Scientist: Here is a starting design, an 89-residue minibinder against an IclR family transcriptional regulator from Microbacteriaceae.

Target: MSDLRPKADPNGRPISGGAAASGGSGGTGGAAYKSLHRGLEILQLIQGRGRLKISEISSELGMPLSTVYRYVTVLRDAGFAIEIDGYLMPSSRLAESDDASPHLVRYAAPVLRRLRELTGMTAILAVRVHITAVCLEVSYAHPQHRIPFGRGKVRSLYAGATALPLLAYAPKKVVRELLSGGLRAYTTATMSPEMIEPYLRQVRAEGHAVSYGQITPGMVGIGVPVFAGGRVLCSLSLVGDERQTGVLDERVALLKQGAAELAAKLPSNVDLEVWSDQSA

Starting binder: SDDPSDDDLQALADFLELLEMFLTGLRLVVSAVSRENGGPATEDQKREIIREHIEANSIDIRKSLGGADDEQYDDFTDLLGSYSLMVLQ

Predicted complex (target, then binder):
Amino acid sequence: MSDLRPKADPNGRPISGGAAASGGSGGTGGAAYKSLHRGLEILQLIQGRGRLKISEISSELGMPLSTVYRYVTVLRDAGFAIEIDGYLMPSSRLAESDDASPHLVRYAAPVLRRLRELTGMTAILAVRVHITAVCLEVSYAHPQHRIPFGRGKVRSLYAGATALPLLAYAPKKVVRELLSGGLRAYTTATMSPEMIEPYLRQVRAEGHAVSYGQITPGMVGIGVPVFAGGRVLCSLSLVGDERQTGVLDERVALLKQGAAELAAKLPSNVDLEVWSDQSA
Amino acid sequence: SDDPSDDDLQALADFLELLEMFLTGLRLVVSAVSRENGGPATEDQKREIIREHIEANSIDIRKSLGGADDEQYDDFTDLLGSYSLMVLQ
């Protein structure tokens, strides 16, 4: 179990003044670190207390009142805090945000089951959240369904047939952000950064992605995008042992048919903002 | 001093956009795990979900921290994890 408690410097003050001020930091990055750390400390206090006054934040963090006001203004403007009757509280937006994923899962579950039954492969529903893919639902082929990207798992977008259809239609800024950070090679078959953009063009042209061992040796994945309202909402994919793939064209056709079936069930105005950075 | 510059506050505002997406991802995963359980995700499951999400977003987190060393990164992600667990309660 990881220690999730905030770490304080040795003299009991918030960490914002410690390591960043010591002169051991790499360049000016210490300033950004300090402001992010202080902002997060304030959020933690607000969340933990349920409500508190700005003066209490000032005394708890040893921060001048005027400085607290400046941080709080940013937090309120971003929708993380609200002020009612002189008290700061967590924003209801974060607590009451509607999650459309149960509706998507409900419509997709029979499609996933049918794909699994027809192919003998594990069928996966995933969505994009910024530079990651999240597995929302899965229909496991066998008891060995302990595949790495199962229900509730998160992966980067650049590898694997489940994620690649999501990346192929992601905003260009998301692709640039993903590629700017250096890419982990999960296996020797993981695509190099310079090969990703050409492959995304191929995915857009062909309507599907195929992945041979890009994340897990000996596994094959086949994935397709699902369009709703002219945008990619999610992906459907099949994963199984490389030696059991069957006829690729038939698998792709079944996935495209499943994607069309799912798309037909979804309202044309499905709100994607919760799952993506569409406004960027 | 402890008083942030306007650039420091802009960096915070930019990070809060990432944080909103990060928390959205956590809620999606907790929902999926709860469906698997037939009941609420356990605290241990939430901690593991948070750990996995921090790792999956480590590139963006490090970029937001603007050249923070490993100790600063570890301290920040410990705080992020603690805050995230509170949000998921």
């Amino acid at each position: 179990m990881s220690d999730l408690r905030p770490k304080a410097d040795p003299n009991g003050r918030p960490i914002s003044g410690g390591a960043a001020a010591s002169g051991g930091s790499g360049g000016t990055g210490g300033a950004a670190y300090k402001s992010l750390h202080r902002g997060l400390e304030i959020l933690q206090l607000i969340q933990g207390r349920g409500r508190l006054k700005i003066s209490e934040i000032s005394s708890e963090l040893g921060m001048p009142l005027s400085t607290v006001y400046r941080y709080v203004t940013v937090l309120r403007d971003a929708g993380f805090a609200i002020e009612i009757d002189g008290y700061l509280m967590p924003s209801s937006r974060l607590a009451e945000s509607d999650d459309a994923s149960p509706h998507l899962v409900r419509y997709a579950a029979p499609v996933l089951r049918r794909l699994r039954e027809l192919t003998g492969m594990t069928a996966i529903l995933a969505v994009r959240v910024h530079i990651t893919a999240v597995c929302l639902e899965v229909s496991y082929a066998h008891p060995q369904h302990r595949i790495p990207f199962g229900r509730g798992k998160v992966r980067s977008l650049y590898a694997g047939a489940t994620a690649l259809p999501l990346l192929a239609y992601a905003p260009k800024k998301v692709v640039r952000e993903l590629l700017s950070g250096g890419l982990r090679a999960y296996t020797t078959a993981t695509m190099s950064p310079e090969m990703i953009e050409p492959y995304l063009r191929q995915v857009r042209a062909e309507g599907h992605a195929v992945s041979y061992g890009q994340i897990t040796p000996g596994m094959v994945g086949i994935g397709v995008p699902v369009f709703a309202g002219g945008r990619v909402l999610c992906s459907l994919s099949l994963v199984g042992d490389e030696r059991q793939t069957g006829v690729l064209d038939e698998r792709v056709a079944l996935l495209k048919q499943g994607a069309a079936e799912l798309a037909a069930k979804l309202p044309s105005n499905v709100d994607l903002e919760v799952w993506s950075d569409q406004s960027a | 001093s402890d008083d942030p510059s306007d650039d420091d506050l802009q960096a915070l505002a930019d990070f809060l956009e990432l944080l909103e997406m990060f928390l959205t991802g956590l809620r999606l995963v907790v929902s999926a795990v709860s469906r698997e359980n037939g009941g609420p995700a356990t605290e241990d499951q939430k901690r593991e979900i948070i750990r996995e999400h921090i790792e999956a977003n480590s590139i963006d987190i490090r970029k937001s921290l603007g050249g923070a060393d490993d100790e600063q990164y570890d301290d920040f992600t410990d705080l992020l994890g603690s805050y995230s667990l509170m949000v998921l309660q």

How does it sit?

Colleague: All the structures and binding changes here come from a computational model's assessment of predicted interfaces, not from measurement. The binder has three helices. On helix 1, Leu9, Leu12, Phe15, Leu16 and Leu19 cover a hydrophobic patch that includes target Leu36, Tyr71, Val74 and Phe80. Helix 2 passes target Lys153, Val154 and Glu177, while helix 3 follows the target from Tyr33 to Gly48. Aspartates near the binder's N-terminus pair with target Lys34, Arg38 and Arg70.

Scientist: What does Met21→Gln do, midway along the binder's helix 1?

Colleague: Predicted binding stays about the same. Methionine touches target His130 and Asp277. Glutamine keeps only His130, while binder Lys63 gains a hydrogen bond to target Ser180. A polar side chain of similar size seems acceptable, but the start remains the working design.

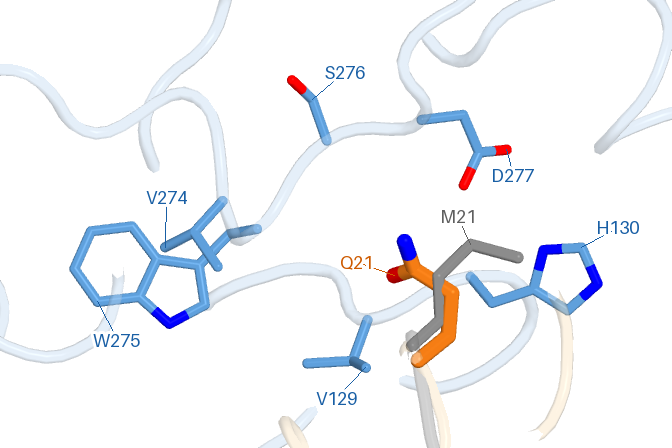
Met21→Gln, with the old side chain gray, the new one orange and target residues, including His130 and Asp277, blue. In every panel, a dashed line is a polar contact in that particular model; the text goes by what most predictions agree on, which may be fewer bonds.

Scientist: And Arg35→Ser, toward the end of that helix?

Colleague: By the model, this design is far more likely to bind. Arginine lies against target Val105 and hydrogen-bonds to the backbone of target Leu136, whereas serine has no lasting partner. Binder Leu28 gains contact with target Ser101, and binder Lys63 loses its salt bridge to target Glu177. Those contacts don't explain so large a gain; perhaps the long, positive side chain is costly to accommodate here. Ser35 goes into the working design.

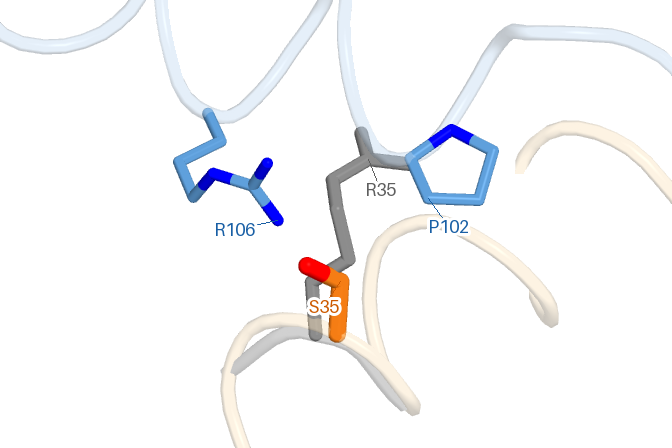
Arg35→Ser near target Pro102 and Arg106, with the old binder overlaid on the new pose.

Scientist: With that in place, what about Asp60→Ser on helix 2?

Colleague: It is predicted to weaken binding, so Asp60 stays. In the working design the aspartate has no stable contact, while serine hydrogen-bonds to target Glu177. Binder Arg27, however, stops resting against target Leu94. That loss may contribute, though the cause is unclear.

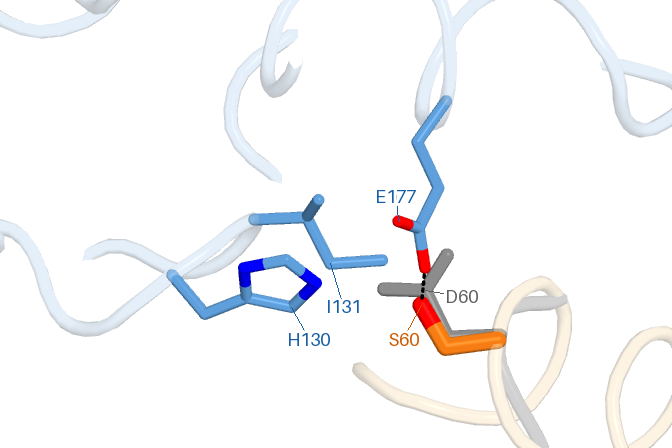
Asp60→Ser in an overlay beside target His130, Ile131 and Glu177.

Scientist: How does Asp2→Leu fare in the N-terminal loop?

Colleague: The design is about as likely to bind, by the model. Aspartate's salt bridge to target Arg38 goes, and leucine finds no replacement. The binder shifts: its Ser35 gains a hydrogen bond to the backbone of target Pro102, while its Arg27 and Leu28 lose packing. The salt bridge looks dispensable, but the edit is not kept.

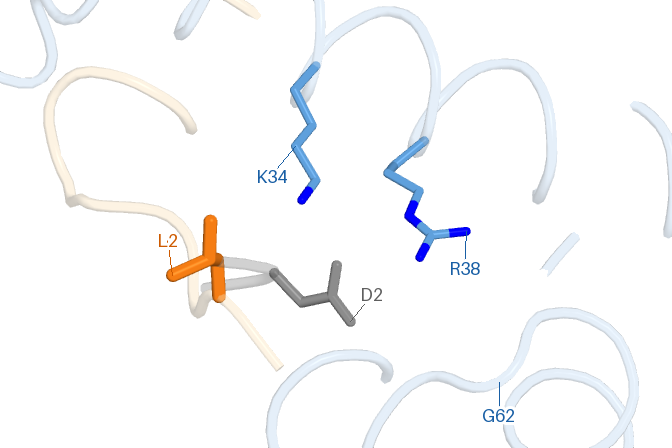
Asp2→Leu with target Lys34, Arg38 and Gly62.

Scientist: Suppose the step is Gly25→Ile, within helix 1.

Colleague: Expected binding hardly moves. Glycine makes no consistent contact, and isoleucine reaches target Val134. There seems to be room for a branched hydrophobic side chain, without much reward for filling it. The working design keeps glycine.

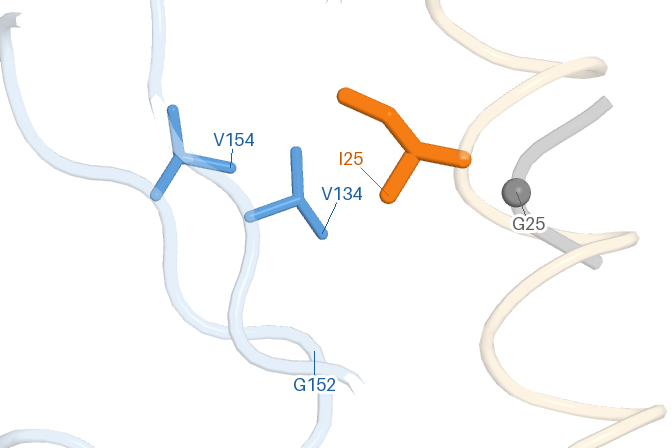
Gly25→Ile beside target Val134, Gly152 and Val154.

Scientist: What about Ala68→Ile, in the loop between helices 2 and 3?

Colleague: The model sees no real difference in binding. Both residues touch target Tyr33, although the binder settles differently with isoleucine. Alanine's methyl group may be enough against that ring, and it stays.

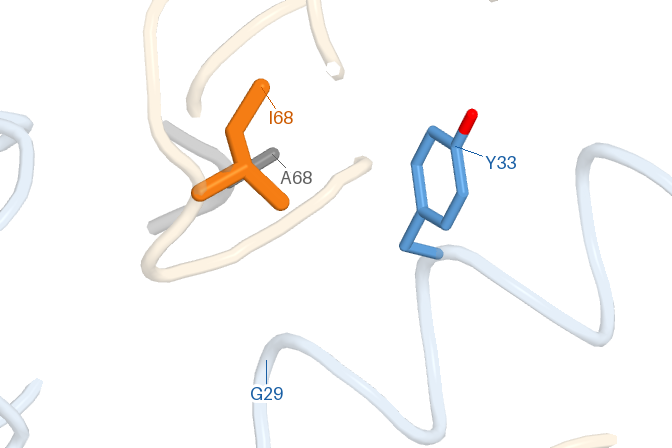
Ala68→Ile in an overlay with target Gly29 and Tyr33.

Scientist: And Tyr83→His on helix 3?

Colleague: It is predicted neither to strengthen nor to weaken binding. Tyrosine lies across target Leu40, Leu43, Gln44 and Gln47. Histidine keeps all but Gln44, and binder Arg27 loses its packing against target Leu94. The smaller ring apparently covers enough of this surface, but Tyr83 is retained.

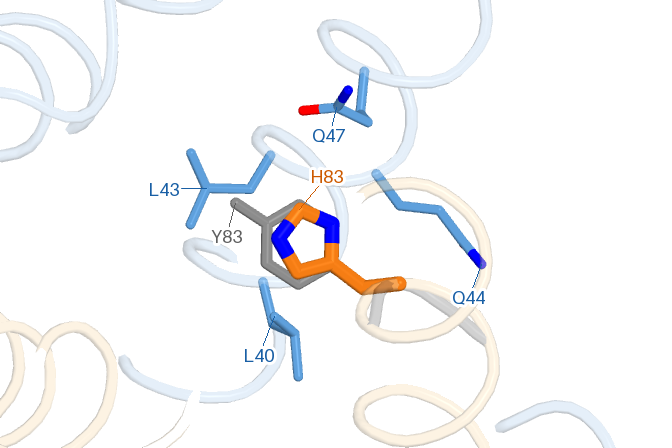
Tyr83→His in an overlay against target Leu40, Leu43, Gln44 and Gln47.

Scientist: What comes of Arg62→Thr on helix 2?

Colleague: Modelled binding is essentially unchanged, and arginine stays. Neither side chain holds a steady contact with the target, which may be why losing the length and charge matters so little.

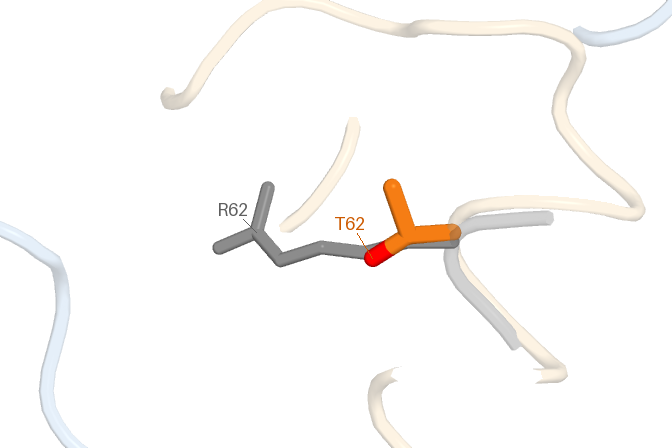
Arg62→Thr in an overlay, with no target residue near enough to draw.

Scientist: Back on helix 1, what does Met21→Tyr do?

Colleague: That makes the design less likely to bind, by the model. Methionine touches just target His130 in the working design, while tyrosine also meets target Val129, Thr132 and Val154. Since glutamine is tolerated, the site may suit a slim, flexible side chain better than a bulky ring, however much the ring touches. Met21 remains.

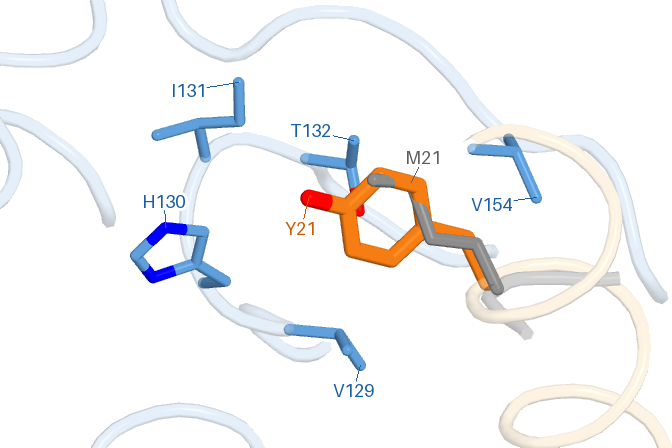
Met21→Tyr among target Val129, His130, Thr132 and Val154.

Scientist: And Ser31→Met, farther along the helix?

Colleague: Predicted binding holds level. Serine only grazes target Ser101 and Pro102. Methionine settles against that proline, but binder Leu28 loses contact with target Ser101. The changes may offset each other, and the edit is set aside.

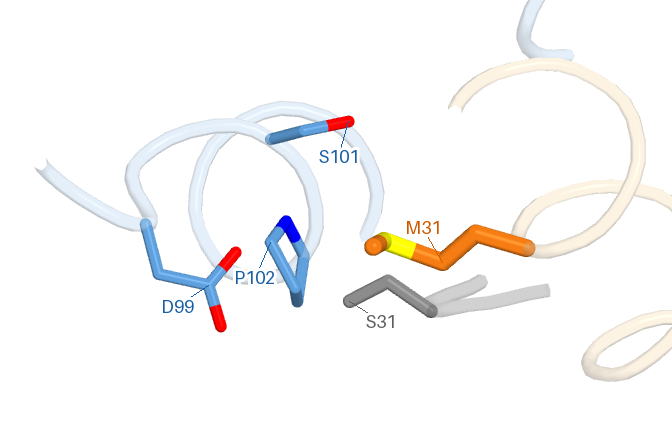
Ser31→Met near target Asp99, Ser101 and Pro102.

Scientist: How about Gly67→Gln, in the loop after helix 2?

Colleague: By the model, it is no more or less likely to bind. Glycine brushes target Gly27 and Gly29. Glutamine makes fuller contact with the latter, while binder Leu28 parts from target Trp275. This glycine-rich target loop probably offers little to grip. Gly67 stays in the binder.

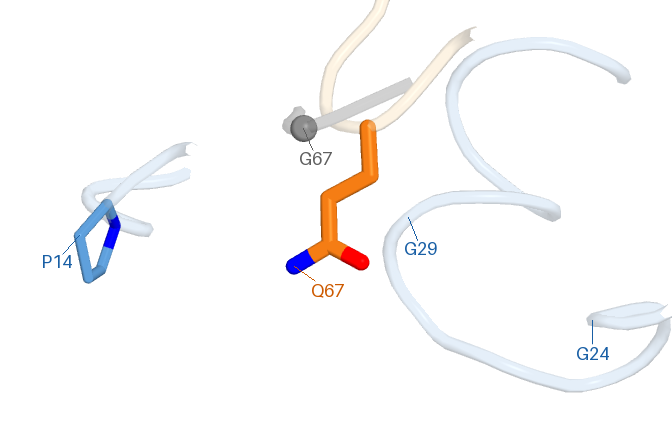
Gly67→Gln with target Pro14, Gly24 and Gly29.

Scientist: What happens with Leu80→Glu on helix 3?

Colleague: Binding is predicted to weaken greatly. Leucine rests on target Leu40, and glutamate keeps no firm contact. The pose moves: binder Phe15 now meets that target leucine, and binder Asp8 rearranges its hydrogen bonding with target Ser35. Binder Leu12 leaves target Gly39, and binder Arg27 loses its hydrogen bond to the backbone of target Leu94. The likely cause is a charge placed against a hydrophobic surface, where it would give up water for little return. Leu80 is kept.

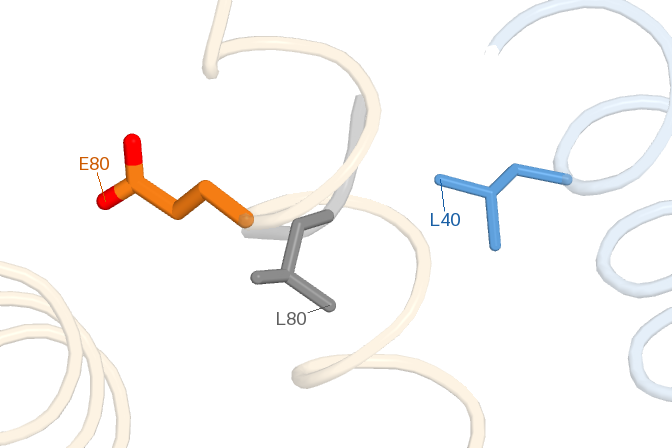
Leu80→Glu beside target Leu40.

Scientist: And Ala13→Glu on helix 1?

Colleague: There is no appreciable change in predicted binding. Either residue only skims target Val74, so this charge can presumably stay in water at the edge of the patch. The working design retains alanine.

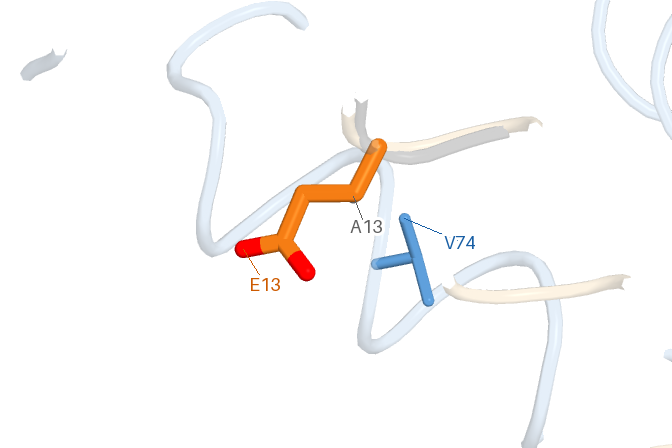
Ala13→Glu in an overlay near target Val74.

Scientist: What does Val29→Ser do, later in the same helix?

Colleague: It is predicted to strengthen binding. Valine scarcely reaches target Gly152, whereas serine sits against it and hydrogen-bonds to its backbone. A small hydroxyl plausibly suits that exposed backbone better than valine's methyl groups. Other changes may contribute: target Glu177 regains contact with binder Asp60 and a salt bridge with binder Lys63, though binder Leu28 loses target Ser101. Ser29 joins Ser35 in the working design.

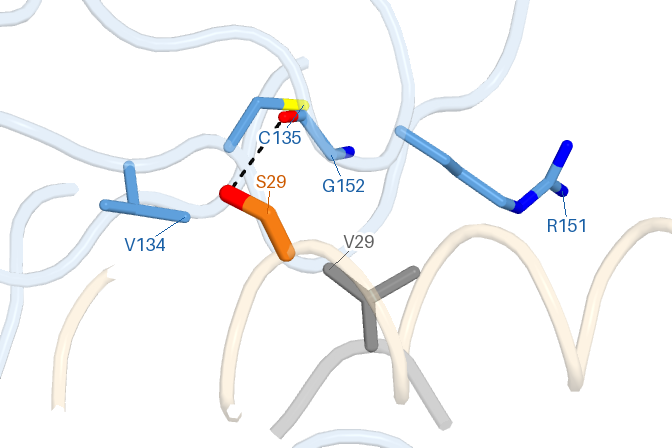
Val29→Ser with target Val134, Cys135, Arg151 and Gly152.

Scientist: From there, how does Gln72→Asp on helix 3 compare?

Colleague: The two are about equally likely to bind, by the model. Both side chains lie against target Tyr33, so that contact seems to tolerate a shorter, charged residue. Glutamine stays.

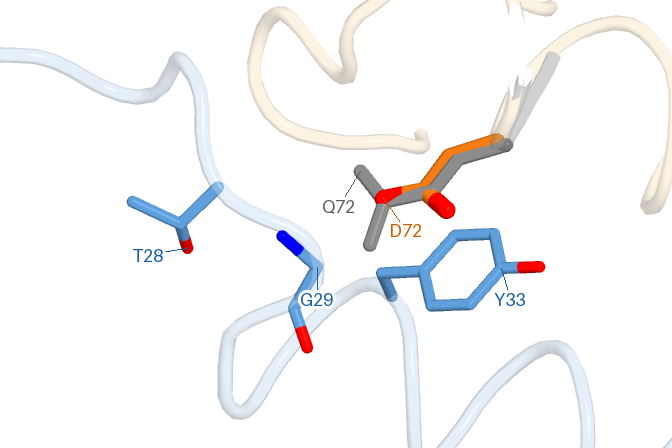
Gln72→Asp near target Thr28, Gly29 and Tyr33.

Scientist: And Pro4→Trp in the N-terminal loop?

Colleague: Expected binding is much the same. Proline touches target Tyr71, and its backbone hydrogen-bonds to target Arg70. Tryptophan instead meets target Lys34, Arg38, Met63, Pro64 and Thr67, and binder Ala11 gains target Ala32. In exchange, binder Asp2 loses its salt bridge to target Lys34, and binder Asp3 its links to target Thr67 and Arg70. It looks like an even trade of polar contacts for packing, and proline is kept.

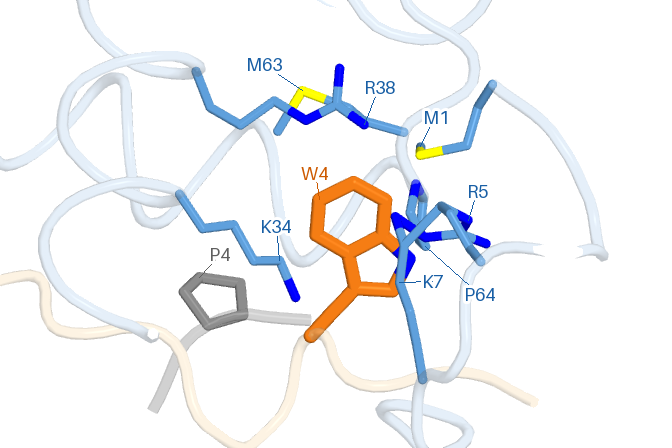
Pro4→Trp among target Lys34, Arg38, Met63 and Pro64.

Scientist: What about Glu52→Asp on helix 2?

Colleague: This step leaves predicted binding about where it is. Glutamate forms a salt bridge with target Lys153, which the shorter aspartate hardly reaches. Binder Glu48 takes over the pairing, probably compensating. The edit is not carried forward.

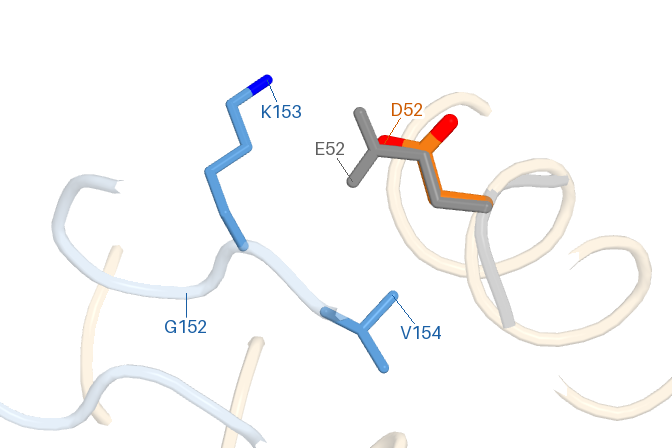
Glu52→Asp beside target Gly152, Lys153 and Val154.

Scientist: Which design comes out best overall?

Colleague: The one carrying Arg35→Ser + Val29→Ser. By the model it is far more likely to bind than the start, and its interface is predicted with confidence.

Final binder: SDDPSDDDLQALADFLELLEMFLTGLRLSVSAVSSENGGPATEDQKREIIREHIEANSIDIRKSLGGADDEQYDDFTDLLGSYSLMVLQ

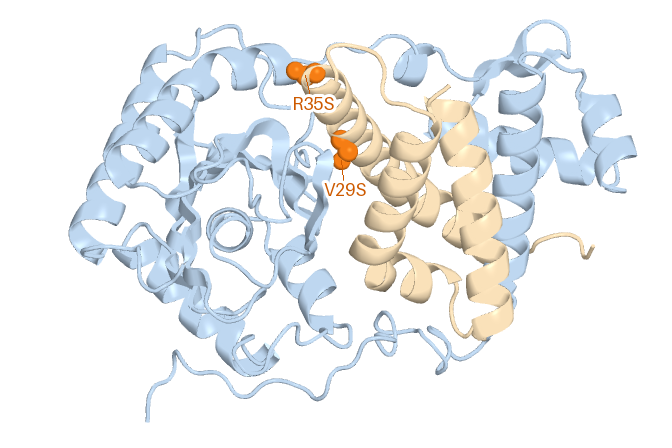
The whole final complex, with the target pale blue, the binder pale orange and side chains that differ from the start as orange spheres.

Scientist: So what does this target want from a binder?

Colleague: The predictions favor a hydrophobic face: binder Leu9, Leu12, Phe15, Leu16 and Leu19 over the patch around target Leu36, Val74 and Phe80, and binder Phe76, Leu79, Leu80 and a ring at 83 around target Leu40. Of these, Leu80 has the clearest support from an edit; most are inferred from contacts alone. Salt bridges surround this face, including binder Glu20 with target Arg93 and binder Glu36 with target Arg151, although those at binder positions 2 and 52 can each be spared.

They also favor serine at binder position 35 over arginine, and serine at 29, where it can bond to the backbone of target Gly152. Binder position 21 seems to suit a flexible residue such as methionine or glutamine. What they disfavor in the binder is a negative charge at 80, tyrosine's bulk at 21 and serine in place of Asp60. Enlarging a side chain to touch more of the target brings no predicted gain at any position tried.